The target was the tellurite resistance protein TerB from Pseudomonas.

Target sequence: MGFLSNLGKNLAEQAKRFAPAALSPEKRFARGLITISALMTMADGSAEDSEVEKSSQIIAGHRSIQQHLTPADAHEMYGVIIGELQKAYTNSTSRLLEVNKRIAEIADSVKEPHWRRELIEFAGIMATSNSRGVAGDDERALQKKLSEALV

Starting minibinder sequence: SDEEIKEFKKFVESLIEKYKLSGFLGEIFKLIANNVREFLDIVEENGEEDDSDDVLMEKFIDFLDKEYKKEYGKENMKEFLRNLLMRKNQ

Predicted structure:
Amino acid sequence: MGFLSNLGKNLAEQAKRFAPAALSPEKRFARGLITISALMTMADGSAEDSEVEKSSQIIAGHRSIQQHLTPADAHEMYGVIIGELQKAYTNSTSRLLEVNKRIAEIADSVKEPHWRRELIEFAGIMATSNSRGVAGDDERALQKKLSEALV
Amino acid sequence: SDEEIKEFKKFVESLIEKYKLSGFLGEIFKLIANNVREFLDIVEENGEEDDSDDVLMEKFIDFLDKEYKKEYGKENMKEFLRNLLMRKNQ
Repeated sequence: MGFLSNLGKNLAEQAKRFAPAALSPEKRFARGLITISALMTMADGSAEDSEVEKSSQIIAGHRSIQQHLTPADAHEMYGVIIGELQKAYTNSTSRLLEVNKRIAEIADSVKEPHWRRELIEFAGIMATSNSRGVAGDDERALQKKLSEALV
Repeated sequence: SDEEIKEFKKFVESLIEKYKLSGFLGEIFKLIANNVREFLDIVEENGEEDDSDDVLMEKFIDFLDKEYKKEYGKENMKEFLRNLLMRKNQ
């Protein structure tokens, strides 16, 4: 078996695992929680490696996420989303556009009112965990946008 | 061979389309598809064709990390790429 054959097989499995179109409603909710965590981690436009690791550990232990994703899948999904934000966040305009896009995607993919309330609640929790108990201006603005989109 | 590389690139492009991969993951798949020929040429030039698939994969991860840093800046991609390309279970 050649190197190319193994590489292609691995890529096909990864594409299937993380494709947005393949996610069940429950996994879309879990992705929403993970996306909110990533947005809050990078609320000011960047994140240190320690902040990313701390948030990843919170995600791995989160009961609502664990009900629908393994800790390994949640960790990898968080890494994908962080990488997508880092690539998109080249300036304040591109950051604003990407944030708005991500919030709209959450609102489109999670329609259930009880899950939307959980997403809003989680956004509040995450907004304060990165600012040592007090949400900064960027986190507050993000929390407001999420609440408005999900009400 | 050239034909195998061509078929591989088309296969990866079909995965991107089939699963609608966009953003970072889509860019990583494109990076892989666009750089595999250069990597295999380097392997052949260095006489490393007989390395195991795992050793070749680790070298490819190192190669991709360098190409990513050159094109996109200072981010370290090795651990993500290892998890993406070498994770077998869980």

All structures and outcomes described here came from a prediction model rather than from measurement, and real binding may differ.

The first candidate made the substitutions S22H and F24S in the starting design. Binder S22, in a loop, only grazed target E84, while F24, in helix 2, rested against target V80, G83 and E84. The pair was predicted to be neutral, and the starting design remained the current lead. H22 found no lasting partner, and S24 kept only E84. New contacts from binder Y19 to target A22 and from the backbone of binder L25 to target E84 may have offset the missing ring.

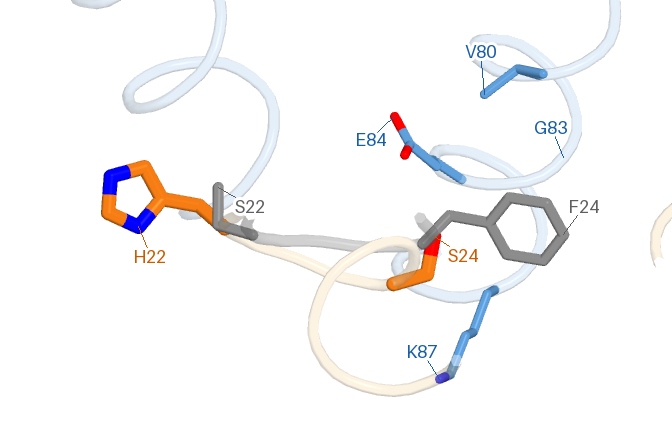
F24S and S22H near target V80, G83, E84 and K87, with old side chains in gray, new ones in orange and target residues in blue. Throughout, dashed lines are the polar contacts of just the one model drawn; the description keeps to bonds found in a majority of the models.

The second candidate combined V36L, D53Q and L84Y. Binder V36 lay at the edge of target F3 and L4, and D53 hydrogen-bonded to target N6. Binder L84, in helix 4, met target Q14 through both packing and a backbone hydrogen bond. This design was predicted to bind worse and was dropped. It could not be placed reliably on the target, so there were no new contacts to read, and no single substitution could be blamed.

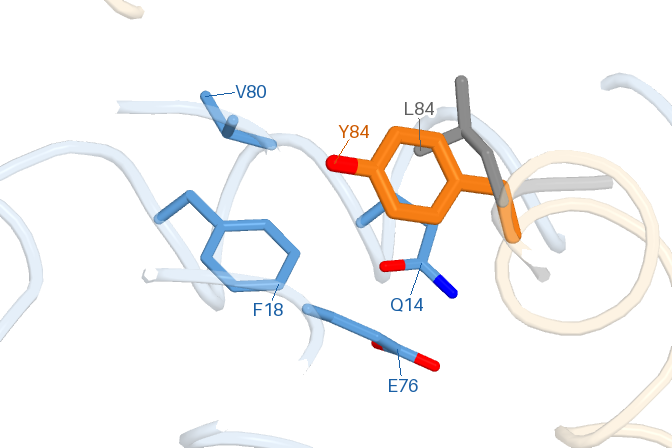
L84Y with target Q14, F18, E76 and V80.

Next came F8L, L15P and L21F, in helix 1 and the loop after it. Binder F8 sat against target L4, L7 and G8, binder L15 against target L11 and A12, and binder L21 against target A15. The set was predicted to be deleterious and was not kept. The binding position again became uncertain. Proline lacks a backbone amide hydrogen and tends to break helices, which made L15P a plausible cause, although it was never tried alone.

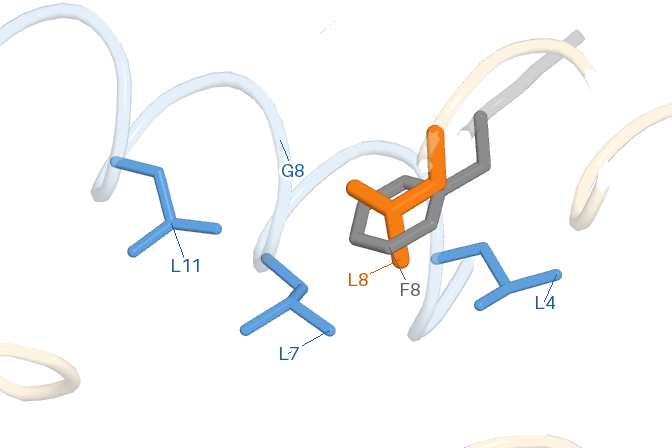
F8L with target L4, L7, G8 and L11.

Another candidate carried F39Y, L40F and L85T. Binder F39 and L40 both covered target F3, with L40 also reaching L4. Binder L85 touched target L7 and made a backbone hydrogen bond to N10. The modelled interface was about as good as before, so the current lead stayed. F40 and T85 preserved the old contacts, whereas Y39 lost steady hold of F3. These positions seemed to allow some variation, though gains and losses could have cancelled.

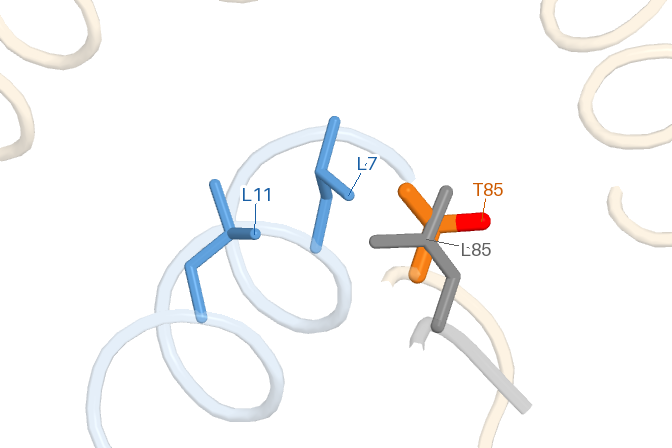
L85T with target L7 and L11.

F80R and N83E put charges into helix 4, where binder F80 leaned on target V80 and binder N83 brushed target Q14 and E76. Predicted binding hardly changed, and neither substitution was retained. R80 only skimmed target E84, and E83 only skimmed Q14. The salt bridge from binder R87 to target E76 disappeared, but helix 1 picked up contacts with target L11 and A22, perhaps in compensation.

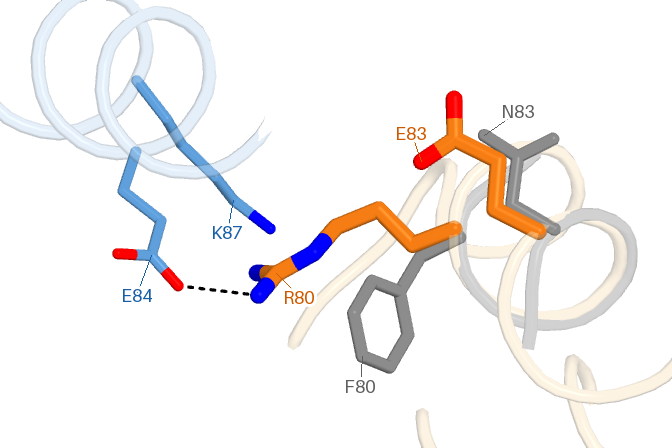
F80R and N83E with target E84 and K87, the old binder superimposed on the new pose.

The following candidate joined F8L, F24Y and E27D. Binder F8 contacted target L4, L7 and G8, binder F24 covered target V80, G83 and E84, and binder E27 lay against target K87. Together they were predicted to be neutral, leaving the current lead in place. The smaller L8 reached only L7, Y24 kept the old ring's partners, and D27 formed a salt bridge with K87. The new charge pair may have balanced the reduced packing.

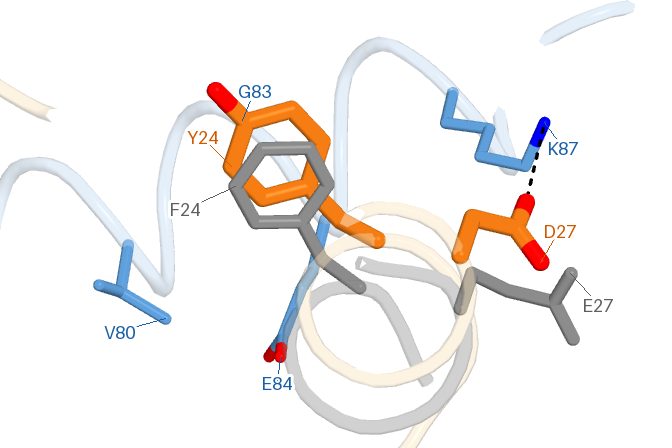
F24Y and E27D with target V80, G83, E84 and K87.

E27D was then paired with F29Y, also in helix 2. Binder E27 touched target K87, and binder F29 nestled against target L11 and A15. This candidate was predicted to bind better and became the current lead. D27 again formed the salt bridge. Y29 kept the ring's packing and added hydrogen bonding to the target backbone at L11 and A15. Both probably suited their sites by adding a polar interaction without giving up contact, but their shares of the gain could not be separated.

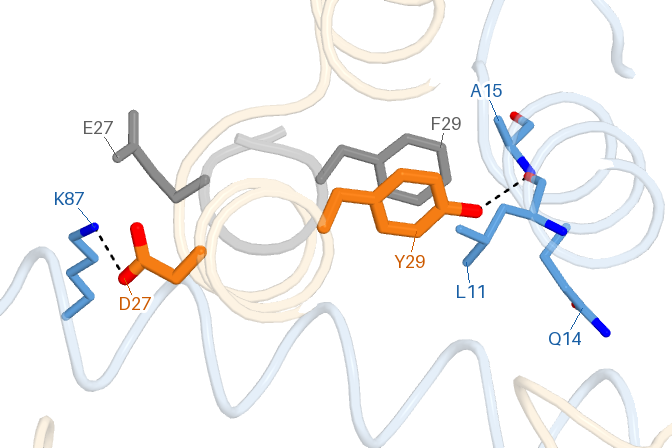
F29Y and E27D with target L11, Q14, A15 and K87.

The single substitution N83R replaced a binder asparagine that now rested on target E76. It was predicted to be neutral and was not adopted. R83 made a salt bridge with E76 and a hydrogen bond to the backbone of target A72, while binder K74 lost its hydrogen bond to target Q86. An exposed salt bridge competes with water, which may be why this one added so little.

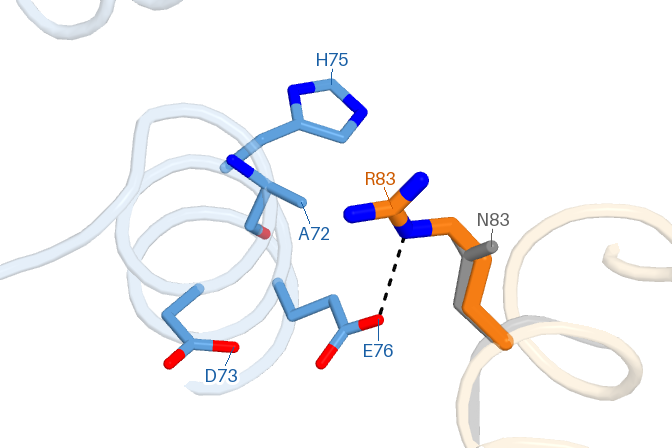
N83R with target A72, D73, H75 and E76.

Y29V and N83Y were tried together. Binder Y29 supplied packing and hydrogen bonding at target L11 and A15, and binder N83 touched target E76. The modelled interface deteriorated, and the candidate was discarded. No dependable arrangement of the two chains emerged. Valine has neither the reach nor the hydroxyl of tyrosine, so a loss at position 29 was plausible, but the ring at position 83 could also have contributed.

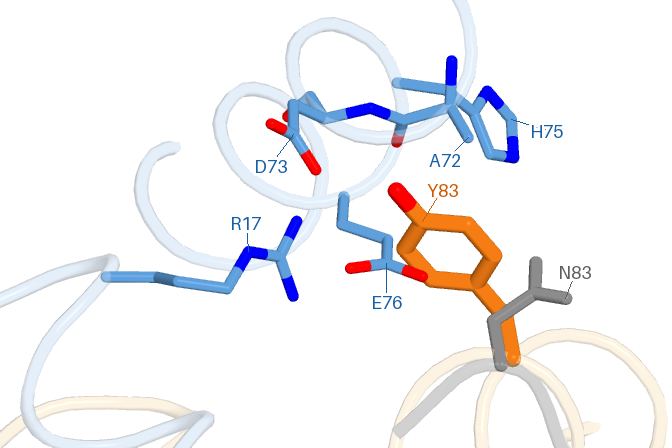
N83Y with target R17, A72, D73, H75 and E76, the variant superimposed on the earlier design's pose.

The next candidate contained D53N, L85R and R87K. Binder D53 hydrogen-bonded to target N6, and the backbone of binder L85 to target N10. Binder R87 formed salt bridges with target D73 and E76, but also lay near the positively charged target R17. The predicted effect was negligible, so the current lead was unchanged. N53 bonded to the backbone of target F3 instead, R85 made little contact with N10, and K87 had no stable partner. Relief from repulsion by R17 may have offset the lost bridges.

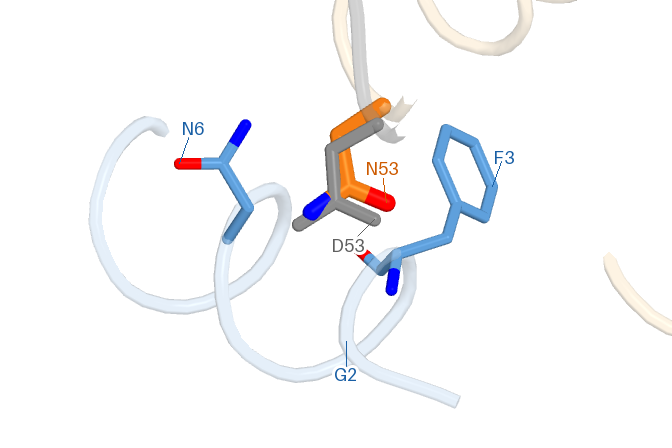
D53N with target G2, F3 and N6.

N76F, N83R and L84F followed. Binder N76, in the loop before helix 4, had no consistent contact, while N83 touched target E76 and L84 engaged target Q14. The combination was predicted to be beneficial, and all three substitutions entered the current lead. F76 settled onto target V52, G79 and I82, and F84 kept Q14 while extending to target F18. R83 now formed a salt bridge with target E53 and a hydrogen bond to target H75. Since N83R alone had been neutral, the gain probably needed at least one of the rings, which covered more nonpolar surface and may have helped reposition the arginine.

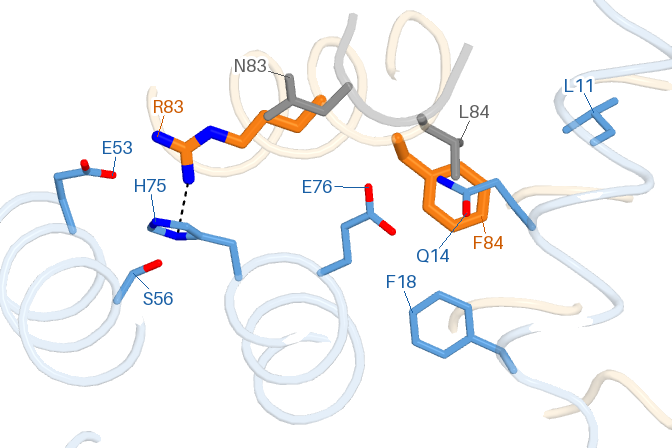
L84F and N83R with target L11, Q14, F18, E53, S56, H75 and E76.

R83W then exchanged the binder arginine that engaged target E53 and H75. The resulting design was predicted to bind worse, so arginine stayed. W83 still lay against H75 but made neither the salt bridge nor the hydrogen bond, and binder E75 lost a backbone hydrogen bond to target D49. With E53 within reach, this position apparently benefited more from positive charge than from bulk.

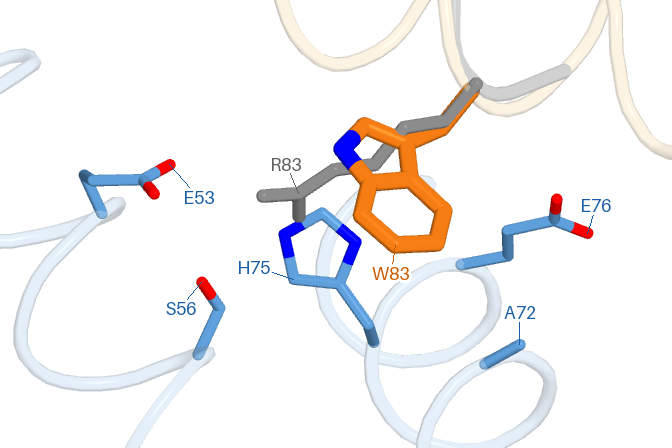
R83W with target E53, S56, A72, H75 and E76.

F24Y was next tried alone, adding a hydroxyl to the binder ring that covered target V80, G83 and E84. It was predicted to be deleterious and was rejected. Y24 no longer touched V80, and neighbouring binder L25 lost both target F18 and V80. The hydroxyl may have shifted helix 2 away from this nonpolar patch. The same substitution had been tolerated in an earlier combination, so its cost seemed to depend on the rest of the binder.

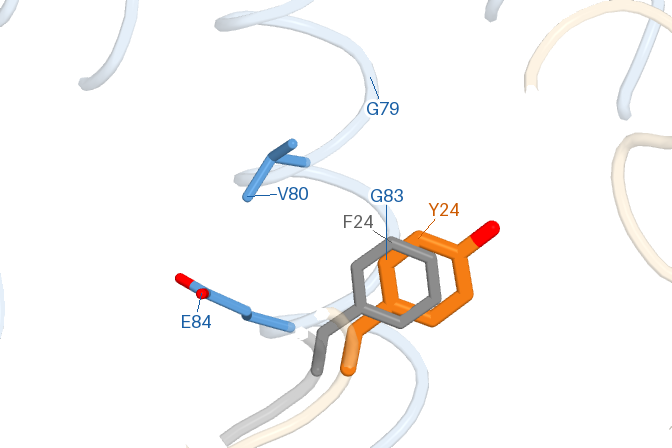
F24Y with target G79, V80, G83 and E84.

F24E placed an acid at the same binder position, where phenylalanine met target V80, G83 and E84. Here the modelled interface deteriorated, and F24 was kept. E24 retained G83 and gained a backbone hydrogen bond to E84, but both it and binder L25 lost V80, and binder F76 lost target V52. A carboxylate probably covered valine poorly and was unwelcome beside an acidic residue. Still, serine had been accepted here alongside S22H, so the ring was not essential in every setting.

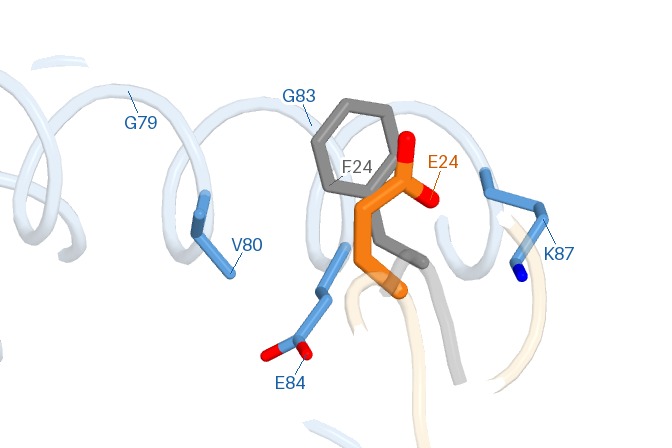
F24E with target G79, V80, G83, E84 and K87.

A further candidate brought together E4D, S22L and L40I. Binder E4 made only glancing contact with target M1 and L4, as did binder S22 with target E84, while binder L40 sat on target F3 and L4. The design was predicted to bind much worse and was set aside. Its placement on the target was unreliable, and the modest contacts at stake did not explain so large a loss. Aspartate and isoleucine are less favorable in helices than the residues they replaced, which may have played a part.

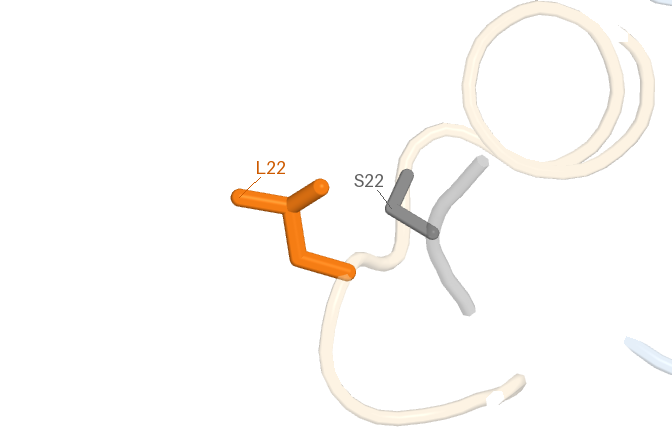
S22L, with the variant superimposed on the earlier design's pose and no target residue near enough to draw.

E75K reversed a charge in the loop before helix 4, where binder E75 touched target D49 and hydrogen-bonded to it through the backbone. The modelled interface improved greatly, and this candidate became the current lead. The contacts did not account for the gain, since K75 hardly reached D49 and binder R83 lost its hydrogen bond to target H75. A likely reason was electrostatic: a negative charge beside the acidic D49 had become a positive one, and such effects act without close contact.

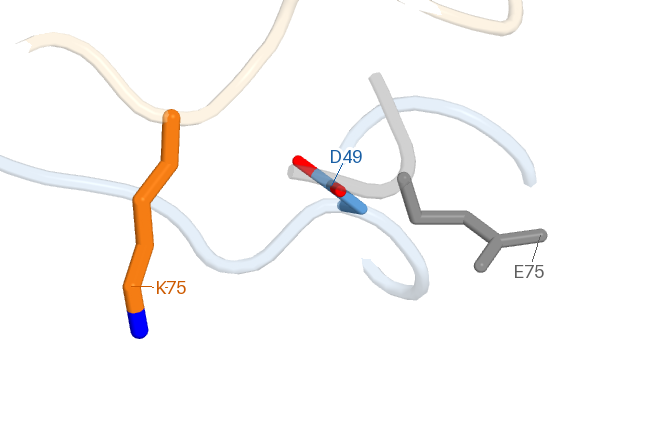
E75K with target D49, the old binder superimposed on the new pose.

L25Y changed the binder leucine in helix 2 that lay against target F18 and V80. It was predicted to be strongly deleterious, and leucine was retained. Y25 still touched both residues, but binder F76 lost target V52, binder F84 lost target F18, and the salt bridge from binder R83 to target E53 broke. The larger ring probably crowded the site and displaced helix 4 and its preceding loop.

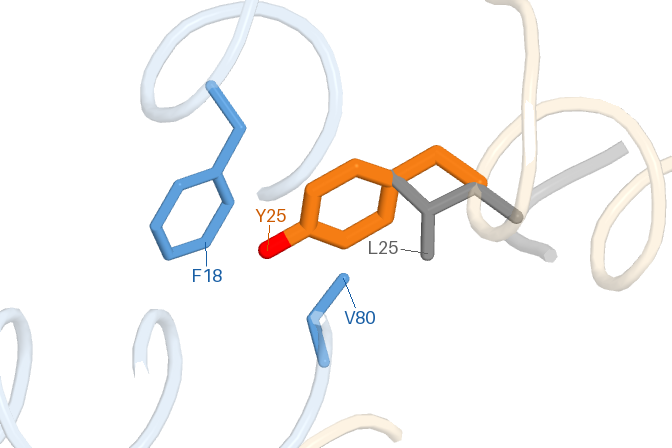
L25Y with target F18 and V80.

The best design overall was therefore the E75K candidate, which carried E27D, F29Y, E75K, N76F, N83R and L84F. Its interface was modelled with confidence, and it was predicted to bind far better than the starting design.

Final sequence: SDEEIKEFKKFVESLIEKYKLSGFLGDIYKLIANNVREFLDIVEENGEEDDSDDVLMEKFIDFLDKEYKKEYGKKFMKEFLRRFLMRKNQ

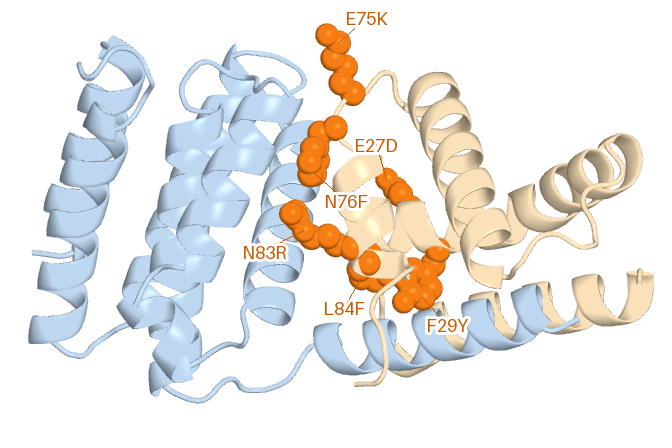
The whole final complex, with the target in pale blue, the binder in pale orange and the side chains that differ from the start as orange spheres.

The predictions favored a broad nonpolar surface against the target's N-terminal helical stretch. Binder F8, F11, L15, Y19, I32, F39, L40, L56, M57 and F60 covered target F3, L4, L7, L11, A12 and A15, although several of these positions were never varied. Tyrosine at binder position 29 combined that packing with hydrogen bonding to the target backbone. Around target F18 and V80, the preferred binder residues were phenylalanine at 24 and 84 and a compact leucine at 25, while phenylalanine at 76 reached target V52 and I82.

Around this core, the predictions favored complementary charge: binder D27 facing target K87, binder R83 facing target E53 and, most clearly, binder K75 near target D49. They argued against an acid at binder position 75, tyrosine at 25 and, once the other contacts were in place, tyrosine or glutamate at 24 and tryptophan at 83. Proline in helix 1 and a small residue at 29 also looked risky, though both were seen only alongside other substitutions.